A tryptophan sits on a loop of the target, a haloacid dehalogenase from Syntrophobacterales, with an isoleucine beside it. Nearby, a helix presents a run of mostly acidic side chains followed by hydrophobic ones. The binder facing this site is a 68-residue minibinder.

Target sequence: MHPRELAYDIDGVVADTMAVLVELARDRYGVSGLRKDDLRQYDLHQCVPLDRETVDELICLTLDDEHTGRVPAMPGAPELLTELAAHGPLRFVTARIWPESIVRWLHATLPGVAGSHIQVIATGDPEAKLAVLHELGVRYFLEDRLETCELLARDGIQPLLFDQPWNRRPTTYPRISDWFDLRQRLRV

Starting binder: MTLAEVVAALKAAGFTKLEIFRIVQYLHEDEDGDIRVSKNETYPALVERYAPFLDELNERLRRERAAQ

Predicted starting complex, target first:
């Protein structure tokens, strides 16, 4: 797998966004004992013990400018992405409706990468990623959402499933356990 | 593109980010390329406020598609 053939999701892949969501659920909404490992479905309405309206508020708050600025990077992601940028621009595809804060976050997280080598396309819609990935001409996409992986696999994009509690079901997609595992696969 | 236009129109009409986030979850594109809102029992008043903007947006999108 060549680095030029790969694009990346951001939330749940590069950015540990759910770490902030869990903190807010506890500190703002009183959900004691919720951990990232308890988030066993991608649809948070199904696994966070709050009503649907309140989960919408929690998600929107998590994704705002202030809280996006606090998101930790997944271990090893900044280091490997910085190395990969030497092979050409890094291509990120995000479903965020308002991508500005996560774009700023990427630049802050990758200070050793020239700004022109950080390319971000915001679709606003998870299902729109397929068309964007074909336009980019990539073969592989690192993604944490199983439904997105299924859509991509049916139409010529090989999903690489980034391991998260909400996607630990048997699948046929290559599972990437972390960014150190991804490093080993790029030497092939 | 069309989702971005819906978001921009709602922002200009004074909908908050939370209100936009809530309704976008129920948007879909139908077989003719029109943007529709699924029946929504969670936010029915918000859907009612939203529907006229979608009607105007869809009319514009139809004209743009016909011009191509």

A predictive model supplies all structures and scores of binding here, and nothing is measured at the bench. Each mutant is built on the working design, the best so far, and its substitutions are dropped unless it scores higher.

The binder's first helix lies against the target loops carrying I97, W98, G124 and D125. Its second reaches from W98 to the target's acidic helix, where a binder loop also meets R52, E53 and D56.

The first mutant combines L18→M, F21→N, R22→N and Y43→H. L18 rests on target E57 and C60, F21 covers D56 and I59, R22 forms a salt bridge with E57, and Y43 hydrogen-bonds to D56. It scores far below the start, with no reliable placement. Losing a hydrophobic ring and a complementary charge together is probably too much.

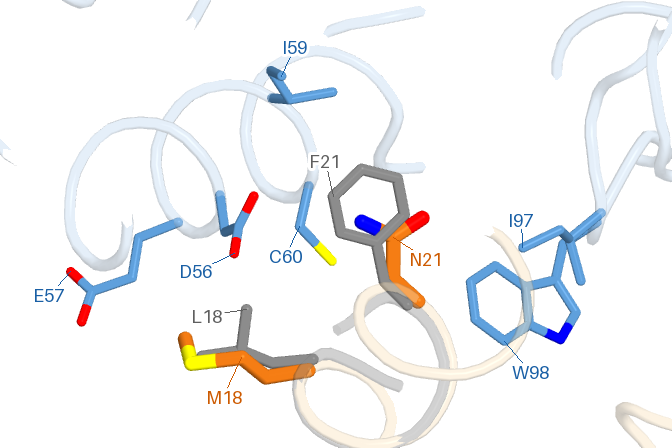
F21→N and L18→M, overlaid on the earlier pose near target D56, E57, I59 and C60, with old side chains gray, new ones orange and target residues blue. Only one of the repeated predictions is pictured each time, with dashes for its possible hydrogen bonds; the text counts only contacts that most of the models share.

Next come F21→Y, Y26→F and Y43→L, where Y26 only grazes target R52. The score falls far below the working design's. Y21 keeps target D56 and I59 and adds C60, but neither F26 nor L43 holds a contact. The lost hydrogen bond from Y43 is a plausible cause.

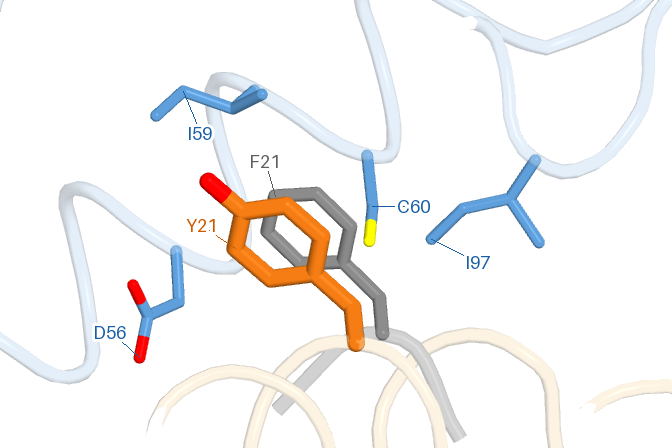
F21→Y beside target D56, I59 and C60.

L3→N, V24→I, Q25→K and Y26→F follow. L3 lies against target G124 and D125, V24 brushes I97, and Q25 hydrogen-bonds to D56. This mutant scores below the working design. N3 bonds to the target's G124 backbone and I24 settles against I97, but K25 merely skims H45 and F26 makes no lasting contact. The gains apparently fail to offset the lost contacts.

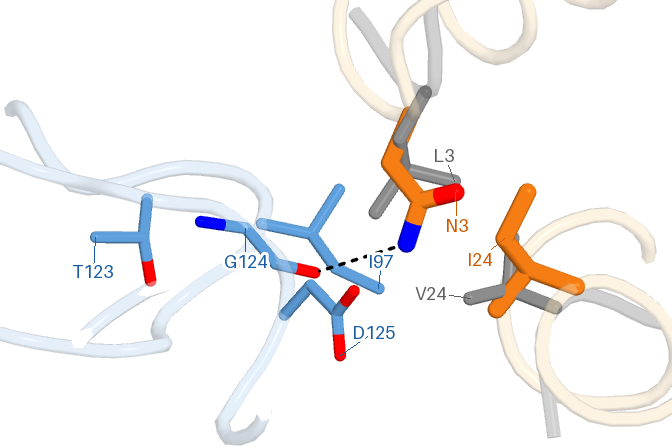
L3→N and V24→I near target I97, G124 and D125.

F21→I, R22→H and Q25→E replace three residues that all touch target D56. The result scores far below, and its position is uncertain. Trading a cation for histidine and adding a carboxylate likely suits this acidic surface poorly.

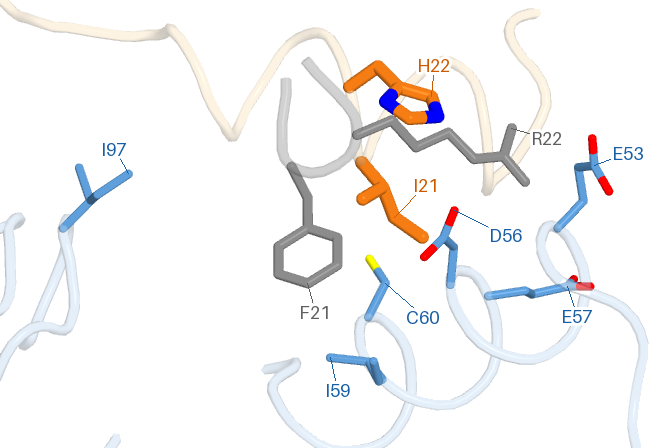
F21→I and R22→H facing target E53, D56, E57 and I59.

V7→Y alters a valine nestled against target I97 and W98, while L18→A and F21→A shorten residues lying on the acidic helix. The mutant lands far below the working design, without a dependable pose. The alanines remove hydrophobic surface, and tyrosine may crowd the loop.

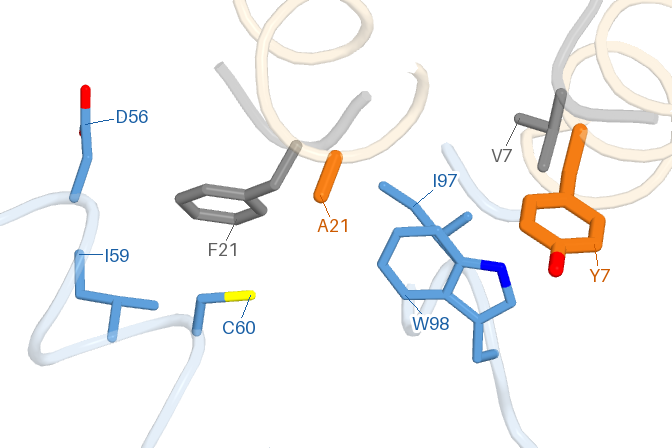
F21→A and V7→Y, overlaid on the earlier pose near target I59, I97 and W98.

L18→K, F21→H, R22→N and Y26→Q again change the face of the second helix that meets the target's acidic helix. It scores far below, with no trustworthy placement. Polar replacements presumably cover target I59 and C60 badly.

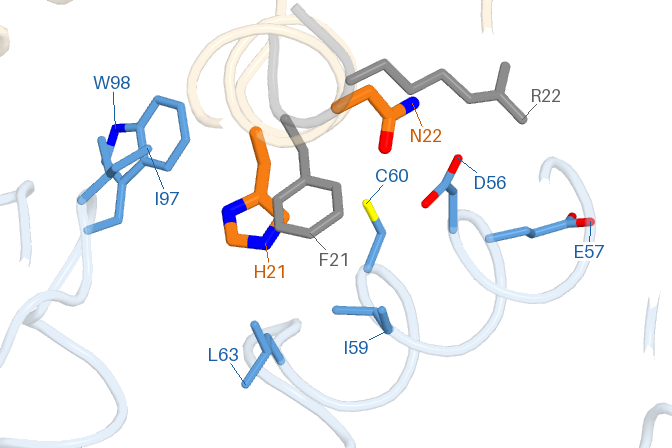
F21→H and R22→N near target D56, E57, I59 and C60.

In A4→L, V24→I and T42→H, the alanine has no steady partner, the valine brushes target I97, and the threonine touches R52 and E53. This one scores above the start and becomes the working design, with all three substitutions. L4 reaches target I97, T123 and G124, I24 leans on I97, and H42 lies against R52. Added hydrophobic cover around I97 is the likeliest explanation, though no substitution is tested alone.

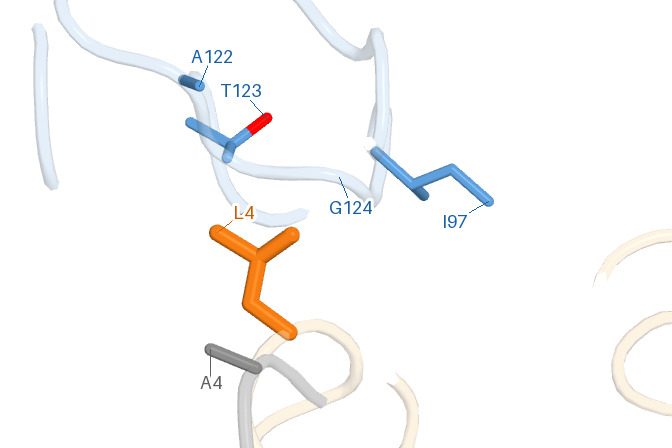
A4→L among target I97, A122, T123 and G124.

L4→A, F21→K, Y26→E and Y43→V then alter the new loop contact, the ring over target I59 and C60, the light touch on R52 and a hydrogen bond to D56. The mutant scores far below and cannot be placed with confidence. It probably sheds too much packing at once.

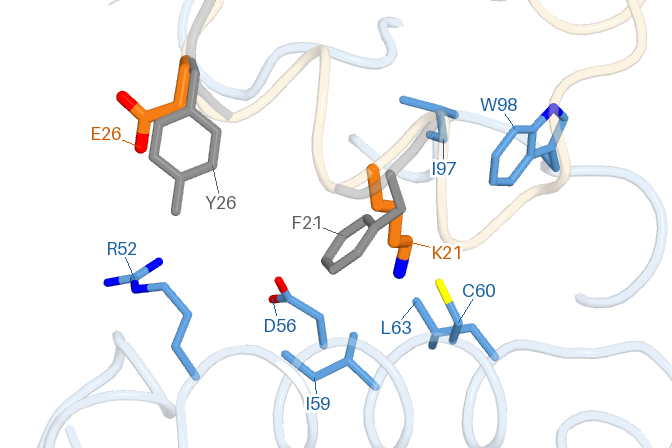
F21→K and Y26→E, overlaid on the earlier pose near target R52, D56, I59 and C60.

With L4→V come R22→N and Q25→T. L4 touches target I97, R22 pairs with E57, and Q25 now hydrogen-bonds to both R52 and D56. Again the score is far below and the pose unresolved. All three replacements are shorter and may fall short of their partners.

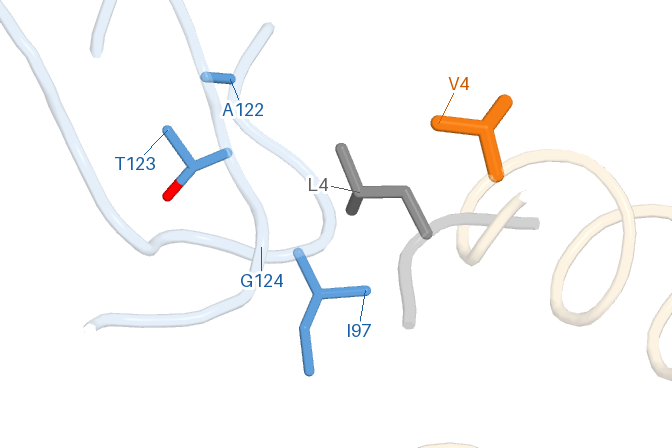
L4→V beside target I97, T123 and G124.

L4→A and I24→V restore the original residues facing target I97, alongside H42→D, opposite R52, and L61→F, which has no target partner. This scores below the working design. A4 loses its contacts, V24 still touches target I97, D42 only grazes R52, and F61 stays uninvolved. That fits a contribution from L4, although H42 could matter too.

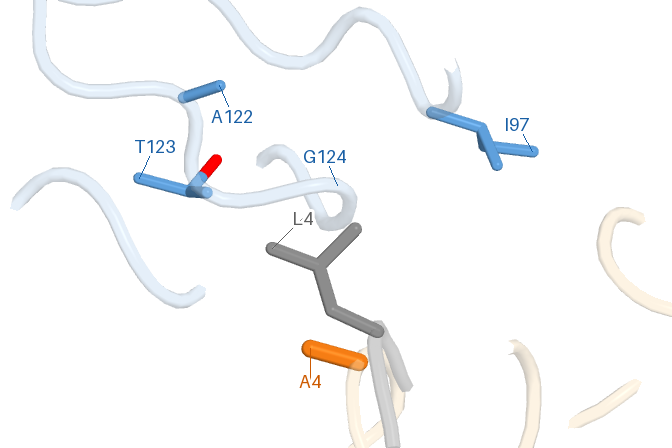
L4→A beside target I97, T123 and G124.

I20→F, R22→W and Q25→K change a contact with target W98, the salt bridge to E57 and the hydrogen bonds to R52 and D56. The mutant comes in far below, with no convincing pose. The large rings may be hard to accommodate.

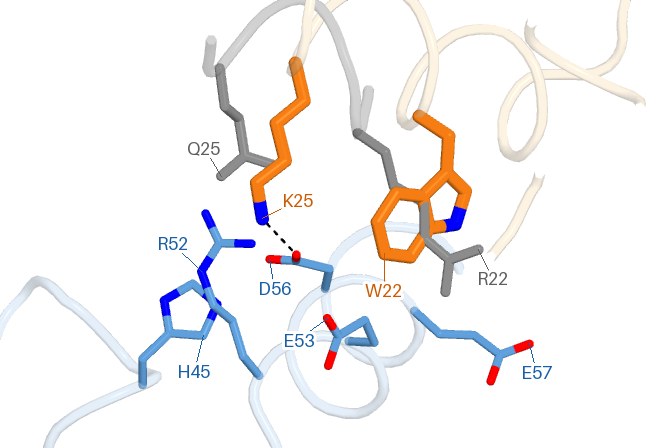
Q25→K and R22→W near target R52, E53, D56 and E57.

L18→E, I20→L and R22→K replace residues touching target C60, W98 and E57, respectively. It too scores far below and lacks a reliable placement. Two substitutions are conservative, so suspicion falls on a glutamate placed beside target E57.

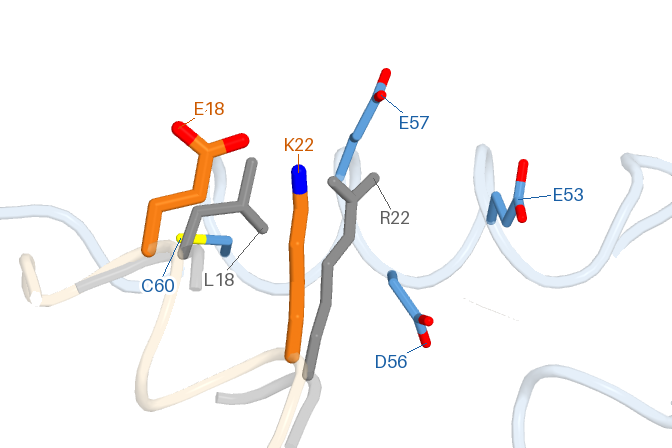
L18→E and R22→K facing target E53, D56, E57 and C60.

L3→D, L18→Q, I20→M and H42→W span the interface, at contacts with target D125, C60, W98 and R52, respectively. The score drops far below, leaving the pose in doubt. Aspartate next to target D125 could be repelled, and glutamine removes another hydrophobic contact.

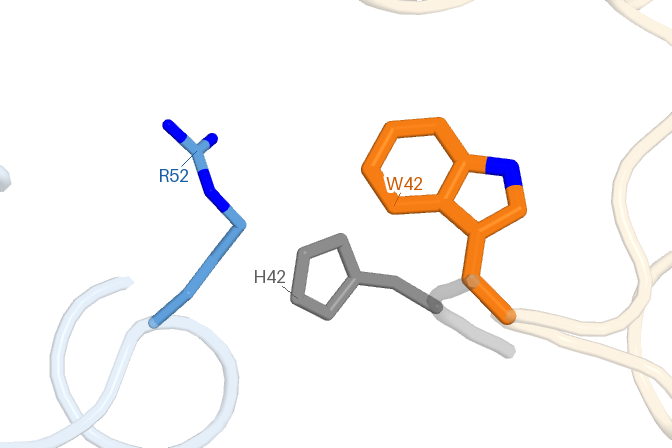
H42→W, overlaid on the earlier pose beside target R52.

I23→G and D32→E affect residues with no steady target contact, while Q25→K changes the partner of target R52 and D56. The mutant scores above the working design, and all three are carried forward. K25 forms a salt bridge with target D56, despite the nearby positive R52. H42 gains a hydrogen bond to R52, and L4 reaches target A122. The bridge may help, but the same lysine appears in two lower-scoring mutants, so its value seems to depend on context.

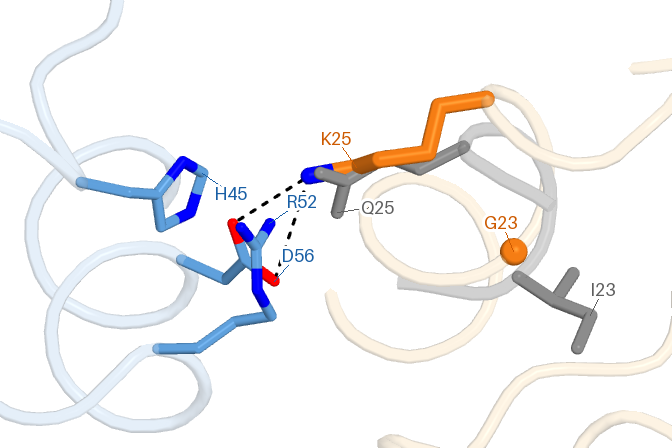
Q25→K and I23→G, with target H45, R52 and D56.

K17→L replaces a lysine lying on target W98, together with Y26→R, near R52, and Y43→H, at E53 and D56. This scores far below the working design. L17 spreads across target C60, L63, I97 and W98, but R26 finds no partner and H43 bonds to E53 instead of D56. Binder F21 also loses target I59. The shifted contacts on the acidic helix may outweigh the extra packing.

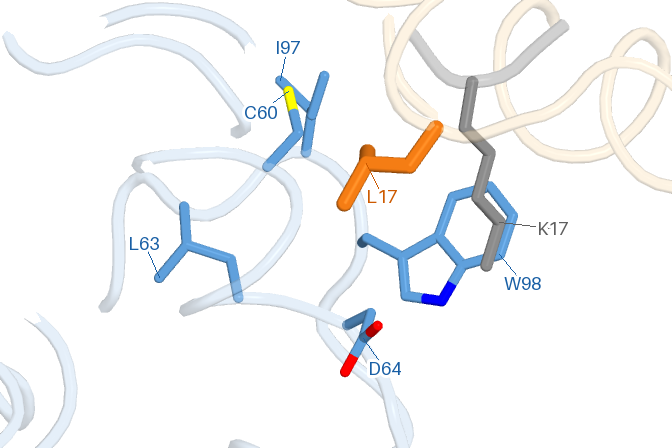
K17→L among target C60, L63, I97 and W98.

L3→M, K17→M, R22→K and K25→Y come next. L3 touches target G124 and D125, K17 lies on W98, R22 meets D56 and the E53 backbone, and K25 pairs with D56. Scoring above the working design, this mutant replaces it. M3 adds target I97, M17 spans C60, L63, D64 and W98, and K22 forms a salt bridge with E53. Y25 only brushes the target loops, while Y43 gains a hydrogen bond to the E53 backbone. Broader hydrophobic cover and the new charge pair probably outweigh the lost bridge to D56.

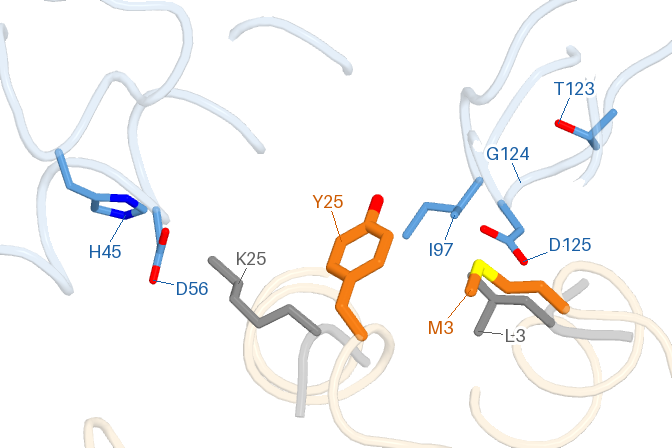
L3→M and K25→Y near target D56, I97, G124 and D125.

M3→L and K22→R undo the substitutions facing target I97 and E53, while F21→P replaces a ring that now touches D56, I59, C60 and W98. The mutant scores far below, with no credible pose. Both restored residues served in earlier working designs, which points to proline, since it removes the ring and tends to break helices.

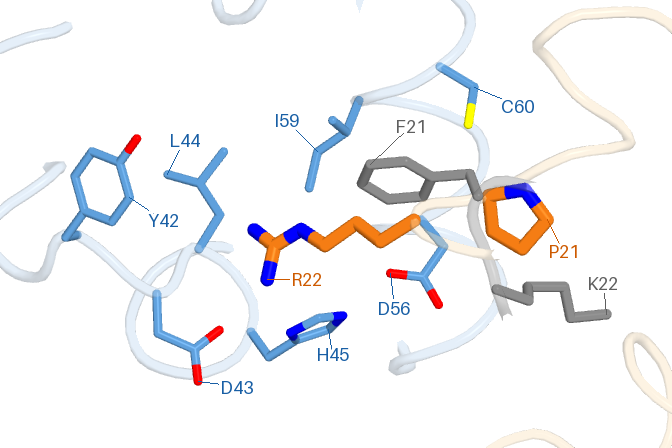
F21→P and K22→R, with target D56, I59 and C60 among the residues drawn.

The best design overall is the mutant that introduced M17. It scores far above the start, has a confidently predicted interface, and carries L3→M, A4→L, K17→M, R22→K, I23→G, V24→I, Q25→Y, D32→E and T42→H.

Final binder: MTMLEVVAALKAAGFTMLEIFKGIYYLHEDEEGDIRVSKNEHYPALVERYAPFLDELNERLRRERAAQ

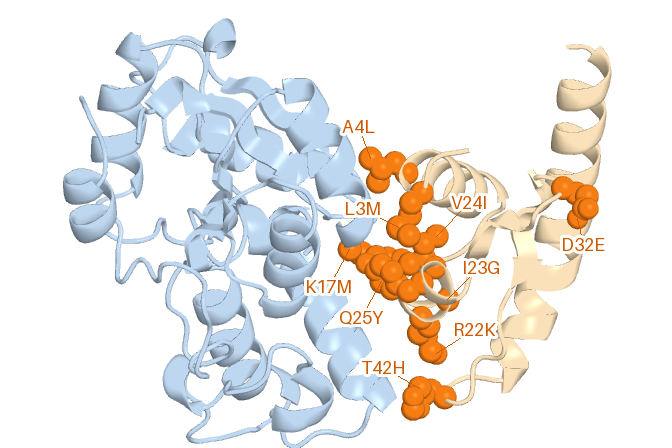
The final complex, with the target pale blue, the binder pale orange and side chains that differ from the start as orange spheres.

The predictions favor hydrophobic cover over the target's I97 and W98 and the neighboring loop, supplied by aliphatic side chains at binder positions 3, 4, 7 and 20. Methionine at 17 and phenylalanine at 21 link target W98 to the hydrophobic part of the helix, with leucine at 18 alongside. On the charged part, they favor a cation at binder position 22, tyrosine at 43 bonding to target D56, and histidine at 42 against R52. Position 25 looks more tolerant.

Every mutant that replaces L18, I20, F21 or Y43 scores far below its parent, although always with other substitutions present. The predictions therefore argue for keeping those residues, and against shrinking L4, putting proline in the second helix or placing carboxylates opposite the target's acidic side chains.